Interviewer: The target is a DUF5991 domain-containing protein from Methylobacterium, possibly just one domain of it.

The target sequence: MRRSAKAVIGPALMLAAALRGAPAGAAPDGTGDWAGTYAYAADGGRTAGGSAVVVVHTLRLAPASGRPCQLTSSGFQTDTTILCEVTGSAREITVAFRSYGYGRPVNAYGVAVYRPGQPLFRLRRTGRRFETEMLGLGADGARSGALFAKTS

The starting design, a 93-residue minibinder: SLQSKRGRSPDIEYDIEEQPSEDGDGEKRFRVFVEVEAANGEKLLFSVRLKNEELMEAFMLAMRLLLKKKGVRDEVLEGVDELEDELEEMYSS

The predicted pose of the binder on its target:
């Protein structure tokens, strides 16, 4: 590159890359800004002795990878990996079911709990916070709140 | 061989058990069980499978946020710090 990058008309490789400088995996709709890992610990029910069972949901967004969206849910009676799809914008995304791990449409028990493309939840960026709207994930209908937090 | 670690103090008990790694990835895997008694007497049970260090960090954050919301005594938070230190050492060893 020239020390002054200004007037180099035509070297597409150097300063023209600023206009096309988005990483190859960046989505044009801005959903790539959500790359990272997010987590939320949810009430997963009670034992017979009355103890609260916690389920931890971990969402990994890696738009430039072979698994651009992965949701892991782990708890006492829960251990699932969901491959997902992300649509939306830099301010709001919808996370939708694609398959279970290894591309399968059913869980370990042979049950199709979700259909491909079914929305699971929506995240909205509000300043430094992430508001969550539950859609298809969970048993008790939609809830909103600051549920997921970004871990990295 | 596979590692195992337990921690216990008033209001928090944990157990870490290393699991066999899956073919080809070399990632250490753990099953982690945690029992916490919140300040109001409610018992919380965590049972997670940590497939890599990134998931461990996510789990630790999620647990801390929930425990902050529930209200726990400081010794619980010290035990959570101990748990995270142990997991970090196990991942790096």
């Amino acid at each position: 590159m020239r020390r002054s990058a200004k007037a180099v008309i035509g070297p597409a490789l150097m300063l023209a890359a600023a206009l096309r400088g988005a990483p190859a995996g960046a989505a044009p709709d801005g959903t790539g800004d959500w790359a990272g890992t997010y987590a939320y610990a949810a009430d997963g029910g009670r034992t017979a002795g009355g103890s609260a069972v916690v389920v931890v949901h971990t969402l990994r967004l890696a738009p430039a990878s072979g698994r651009p969206c992965q949701l892991t849910s782990s708890g006492f009676q829960t251990d699932t990996t969901i491959l997902c799809e992300v649509t939306g914008s830099a301010r709001e995304i919808t996370v939708a079911f694609r398959s279970y791990g290894y591309g399968r449409p059913v869980n370990a028990y042979g049950v199709a709990v979700y259909r491909p493309g079914q929305p699971l939840f929506r995240l909205r960026r509000t300043g430094r916070r992430f508001e969550t709207e539950m859609l298809g994930l969970g048993a008790d209908g939609a809830r909103s709140g600051a549920l997921f937090a970004k871990t990295s | 061989s596979l590692q195992s670690k337990r921690g216990r103090s008033p209001d928090i008990e944990y157990d870490i058990e290393e699991q066999p790694s899956e073919d080809g990835d070399g990632e250490k895997r753990f099953r982690v069980f945690v029992e916490v008694e919140a300040a109001n007497g409610e018992k919380l049970l965590f049972s997670v499978r940590l497939k890599n260090e990134e998931l461990m960090e996510a789990f630790m954050l999620a647990m801390r946020l929930l425990l902050k919301k529930k209200g726990v005594r400081d010794e619980v938070l010290e035990g959570v710090d101990e748990l995270e230190d142990e997991l970090e050492e196990m991942y790096s060893s």

Where does the binder sit?

Designer: On a surface of beta strands rich in alanine, valine and threonine. The binder's fourth strand makes backbone hydrogen bonds to target Ala52, Val54 and Gly75, and its first helix lies across the neighboring strands. All structures and outcomes here are computed, and none is confirmed by experiment. Each design is compared with the parent, the best design up to that point.

Interviewer: Binder Glu42, on the fourth strand, forms a salt bridge with target Arg46. Does E42K increase predicted binding, decrease it or leave it unchanged?

Designer: Predicted binding decreases. Lys42 puts a positive charge near that arginine, probably turning attraction into repulsion. New contacts elsewhere, including a salt bridge from binder Lys70 to target Asp43, do not compensate, so Glu42 stays.

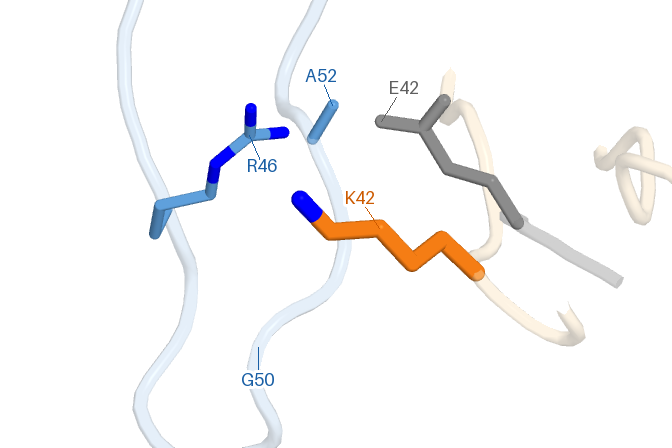
E42K near target Arg46, Gly50 and Ala52, with the old side chain gray, the new one orange and target residues blue. These views use one predicted model apiece and draw its polar contacts as dashes; the text follows the consensus of the predictions, so the two can differ.

Interviewer: On the same strand, Leu44 only grazes target Ala52 and Val54. What does L44K do to engagement?

Designer: Engagement is predicted to be much weaker, even though binder Lys44 and Lys70 both gain salt bridges to target Asp43. The contacts do not explain the drop. Perhaps leucine supports the binder's own fold, or a charge is costly beside that nonpolar patch.

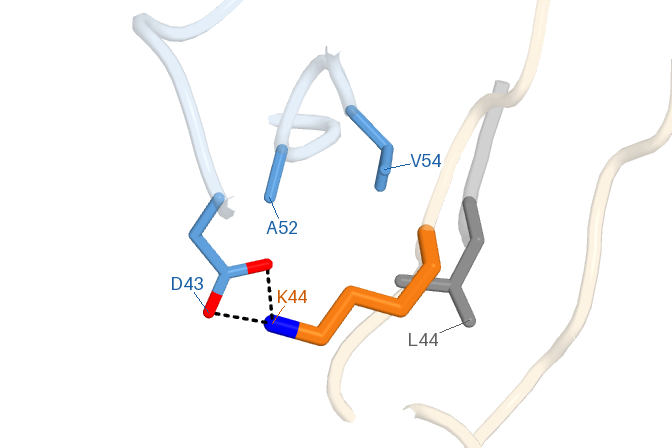
L44K with target Asp43, Ala52 and Val54.

Interviewer: In the first helix, Glu54 hydrogen-bonds to target Thr37 and pairs with target Arg60, while Leu61 rests on target Thr151. Is E54P+L61D a better, worse or equivalent binder?

Designer: Worse, by prediction. Pro54 makes neither polar interaction and merely brushes the arginine. Asp61 still meets the threonine, but binder Ala62 loses target Tyr40. Proline may also disturb the helix, and aspartate may dislike partial burial, so the blame cannot be divided.

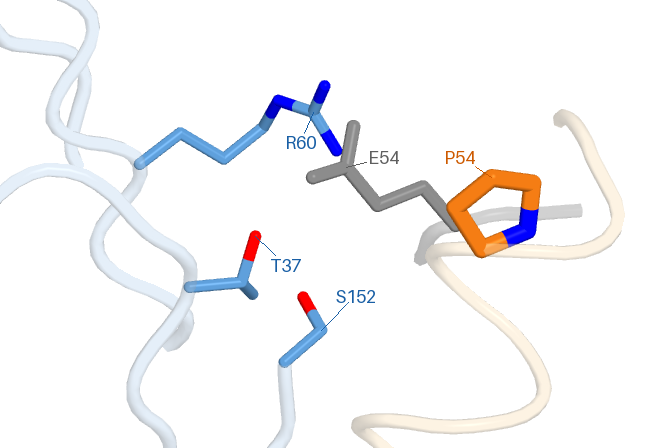
E54P with target Thr37, Arg60 and Ser152.

Interviewer: Leu55, also in that helix, lies against target Thr58, and Leu61 against target Thr151. What follows from L55K+L61I?

Designer: Predicted binding is essentially unchanged, so the parent stays. Lys55 keeps the Thr58 contact and adds a hydrogen bond to target Thr72, while Ile61 holds the same partner as before. Lysine's long hydrocarbon stem may stand in for leucine.

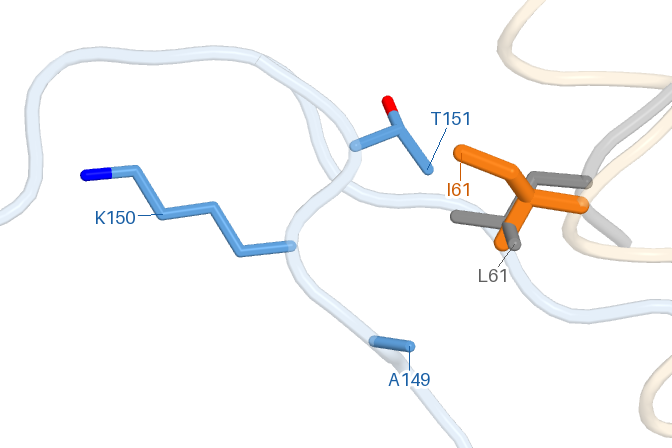
L61I with target Ala149, Lys150 and Thr151.

Interviewer: Back on the strand, binder Lys43 touches target Ser51 and shares a backbone hydrogen bond with target Ala52. Is K43L tighter or looser than the parent?

Designer: Looser in the prediction. Leu43 keeps both interactions, and binder Glu42 even gains contact with target Ala52, so the contacts offer no clear cause.

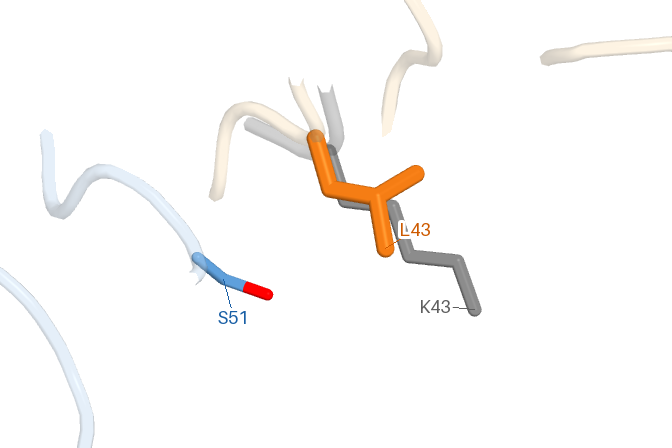
K43L beside target Ser51.

Interviewer: Does K43E, replacing the same lysine beside target Ser51 and Ala52, raise, lower or preserve binding?

Designer: It lowers predicted binding. Glu43 retains the old contacts and adds a hydrogen bond to the serine. Since both a nonpolar and an acidic replacement lose ground, the positive charge may matter, although the lysine shows no salt bridge to the target.

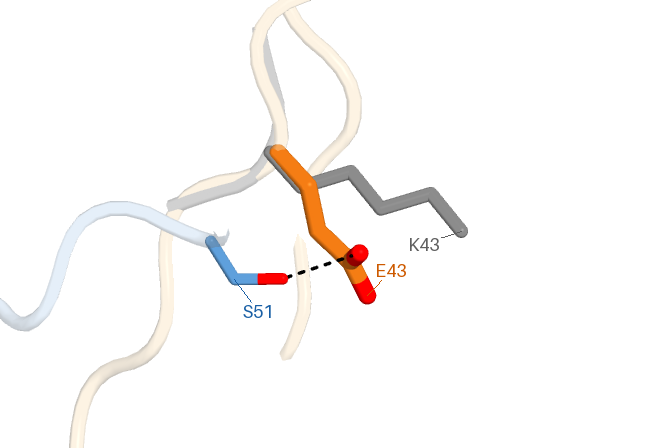
K43E beside target Ser51, with the old binder laid onto the new pose.

Interviewer: How would you classify L61Y, which replaces the helix leucine lying on target Thr151?

Designer: Predicted binding is about unchanged. Tyr61 rests on the same threonine, while binder Ala62 loses target Tyr40. There seems to be room for a ring, but no reward for it.

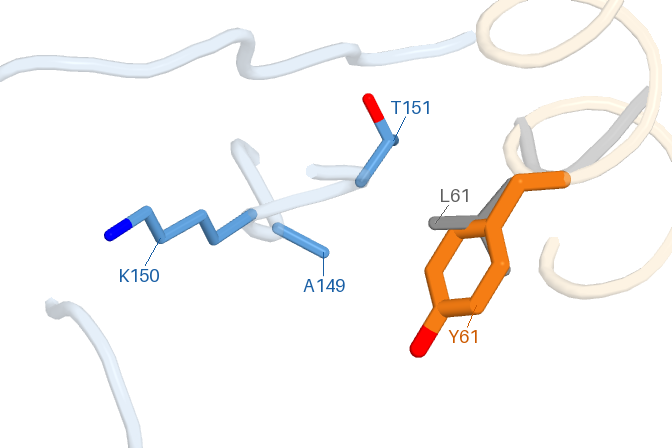
L61Y with target Ala149, Lys150 and Thr151.

Interviewer: The strand's Arg49 makes a backbone hydrogen bond to target Ser74 and a salt bridge to target Asp79. The helix's Leu66 covers target Ala41 and Val54. What happens to engagement with R49L+L66V?

Designer: It is expected to be far weaker. Leu49 touches the aspartate but loses both polar interactions, and Val66 scarcely reaches its partners. Binder Ala62 also loses target Ala39 and Tyr40. Binder Arg31 picks up the aspartate without rescuing the design. Lost polar contacts and thinner packing are both plausible causes.

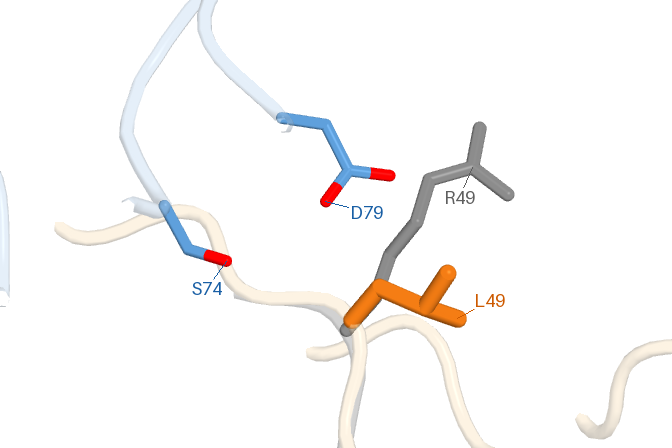
R49L with target Ser74 and Asp79.

Interviewer: Now evaluate L55F+L66F. The first leucine touches target Thr58, the second target Ala41 and Val54.

Designer: It is a better binder in the prediction, and becomes the parent. Phe55 spreads over target Thr58, Arg60 and Thr72, while Phe66 adds target Ala42 to the old partners. Binder Lys51 gains a hydrogen bond to target Gln70, though it also nears the like-charged target Arg67. Broad rings probably cover these short side chains more fully, but this design cannot say which ring matters.

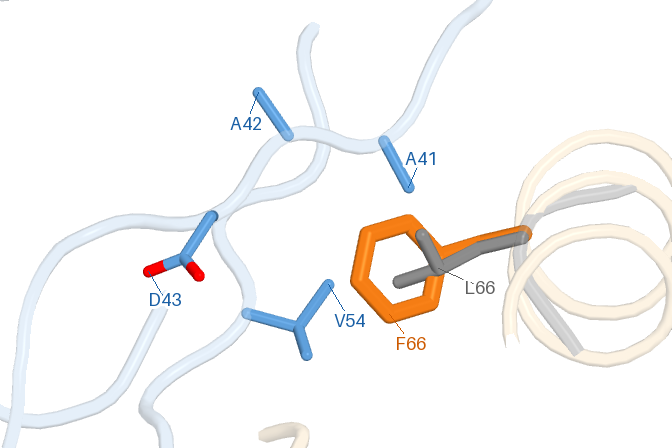
L66F with target Ala41, Ala42, Asp43 and Val54, with the old binder laid onto the new pose.

Interviewer: What consequence does F55Q+D85Q have? Phe55 has those threonine and arginine contacts, and Asp85, in the binder's second helix, has no lasting contact with the target.

Designer: Next to none for predicted binding, so neither substitution is kept. Neither glutamine holds a contact, and binder Lys51 loses its hydrogen bond, while binder Ala58 settles onto target Thr151. The ring at 55 looks dispensable, which hints that Phe66 supplies the earlier gain without proving it.

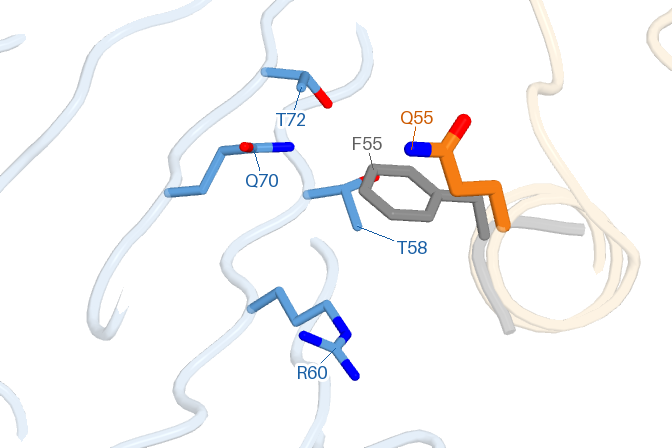
F55Q with target Thr58, Arg60, Gln70 and Thr72.

Interviewer: In the first helix, Ala58 lightly touches target Thr37, Ala39, Thr58 and Thr151. Leu61 now lies on target Ala149 and Thr151. Is A58L+L61M tighter or looser?

Designer: It is predicted to be far looser, with no reliable placement of the binder, so there are no new contacts to interpret. Position 61 has accepted tyrosine, so I suspect leucine overfills the space at 58, but the pair leaves that open.

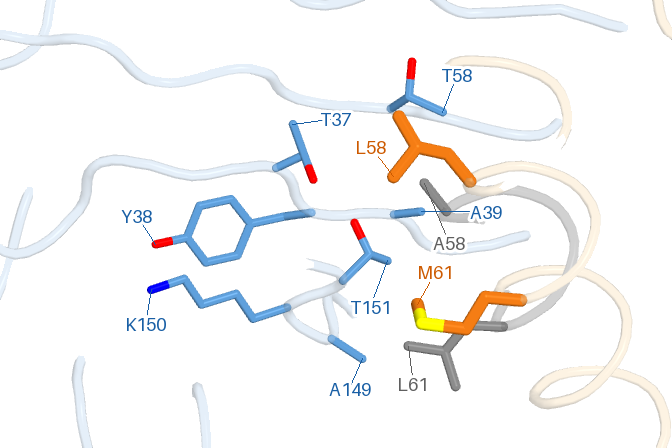
A58L+L61M with target Thr37, Ala39, Thr58, Ala149 and Thr151.

Interviewer: And A58S alone, at that same lightly touching alanine: does it raise, lower or preserve binding?

Designer: It lowers it, in the model. Ser58 sits against target Thr151 and hydrogen-bonds to it, while binder Lys51 loses its bond to target Gln70. A hydroxyl may be costly to bury here, and serine favors helices less than alanine does. Both designs fit a preference for a small, nonpolar side chain.

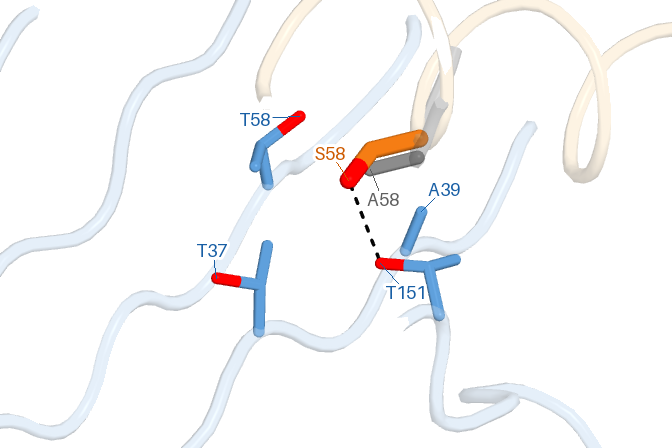
A58S with target Thr37, Ala39, Thr58 and Thr151.

Interviewer: The strand's Leu45 touches target Ser51 and forms backbone hydrogen bonds with target Ala52 and Val54. Glu78, in the second helix, has no persistent target contact. How do you classify L45I+E78D?

Designer: Predicted binding is roughly unchanged, and the parent stays. Ile45 reproduces the leucine's contacts, and Asp78 makes none. That is reasonable for backbone pairing, which any side chain comfortable in a strand might support.

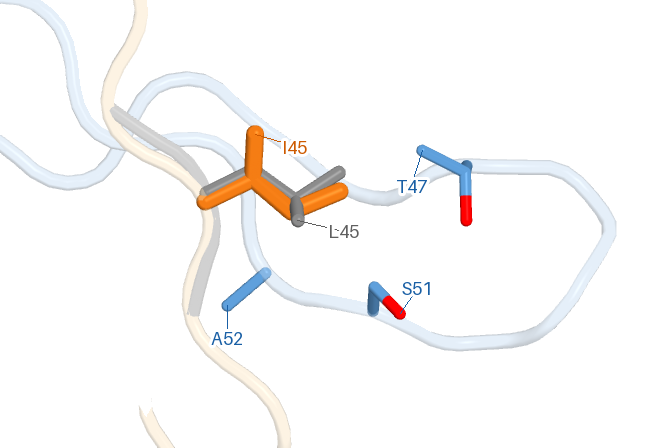
L45I with target Thr47, Ser51 and Ala52.

Interviewer: What would D85W do to engagement, given that Asp85 has no regular partner on the target?

Designer: Probably no real change in predicted engagement. Trp85 finds no steady partner either, so its bulk apparently has nothing to cover.

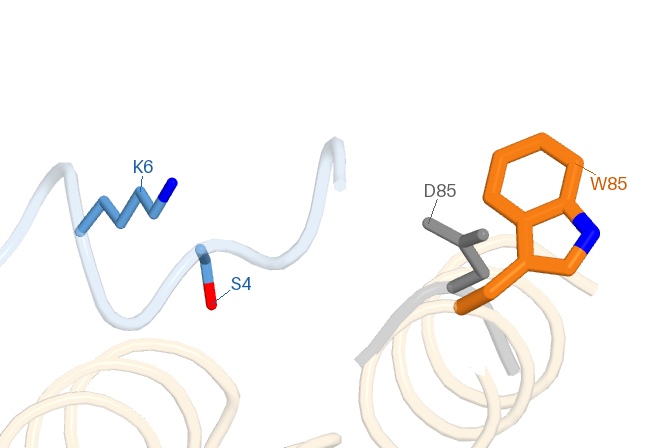
D85W with target Ser4 and Lys6.

Interviewer: Is F55T+E78V better, worse or equivalent? Phe55 spans target Thr58, Arg60 and Thr72, and Glu78 sits off the interface.

Designer: Worse, according to the prediction. Thr55 only skims target Thr58, and Val78 remains out of contact. Lost packing alone is a poor explanation, because glutamine at 55 loses it too and is tolerated. Threonine and valine both branch close to the backbone, which tends to strain helices, so either could be responsible.

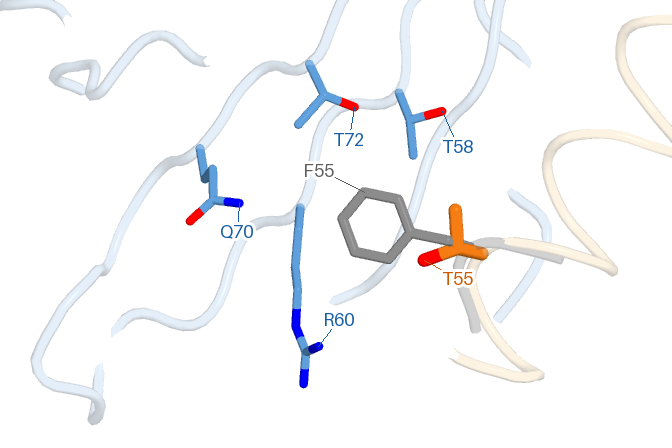
F55T with target Thr58, Arg60, Gln70 and Thr72.

Interviewer: What consequence does L61V have, at the leucine touching target Ala149 and Thr151?

Designer: Predicted binding becomes stronger, and this design is the new parent. Val61 keeps only the threonine contact. Binder Ala58 now rests on that threonine too, and binder Glu54 gains a hydrogen bond to target Ser152, although binder Ala62 loses target Tyr40. The shorter side chain may let the helix settle better. That is tentative, since similar contacts appear in designs that do not improve.

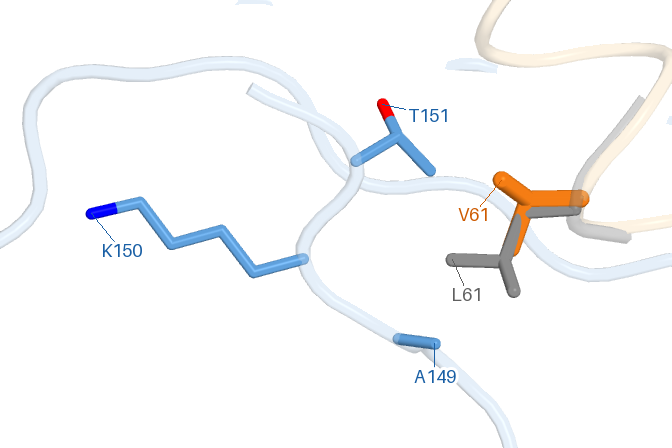
L61V with target Ala149, Lys150 and Thr151.

Interviewer: The strand's Ser47 lies against target Gly75 and shares a backbone hydrogen bond with it. Is S47F tighter or looser?

Designer: Neither; predicted affinity about matches the parent's, so Ser47 stays. Phe47 preserves both interactions and reaches target Phe76 in a loop, while binder Glu42 loses contact with target Ala52. The backbone bond probably matters more here than the side chain.

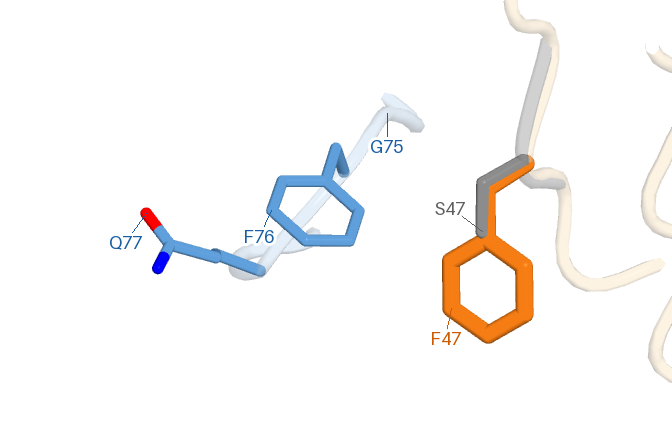
S47F with target Gly75, Phe76 and Gln77.

Interviewer: Which design is best overall?

Designer: The one carrying L55F+L61V+L66F. It is predicted to bind better than the start, with a confidently modelled interface.

Its sequence: SLQSKRGRSPDIEYDIEEQPSEDGDGEKRFRVFVEVEAANGEKLLFSVRLKNEEFMEAFMVAMRLFLKKKGVRDEVLEGVDELEDELEEMYSS

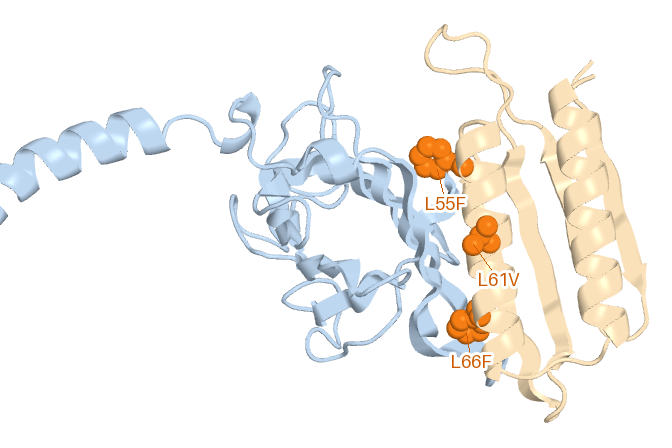
The final complex, with the target pale blue, the binder pale orange and side chains that differ from the start as orange spheres.

Interviewer: So what does this target want from a binder?

Designer: The predictions favor a strand and a helix working together. Binder positions 43, 45, 47 and 49 make backbone hydrogen bonds to target Ala52, Val54, Gly75 and Ser74. Binder Phe46, Val48 and Phe59 provide nonpolar cover for target Val54 and Val56, though no design varies them.

Around that core, they favor complementary charges: binder Glu42 with target Arg46, binder Glu54 with target Arg60, and binder Arg49 with target Asp79. Only the first is changed in isolation. Binder Lys43 and Leu44 are also worth keeping, for less clear reasons.

Along the helix, they favor alanine at 58, compact valine at 61 and a large nonpolar side chain at 66, with that last preference drawn from paired substitutions. Position 55 accepts several longer side chains. Avoid lysine at 42 or 44, leucine or glutamate at 43, and serine or probably anything bulky at 58. Be wary of proline at 54 and threonine at 55. Extra bulk at 47 or 85 brings no predicted benefit, and an added hydrogen bond or salt bridge does not by itself improve predicted binding.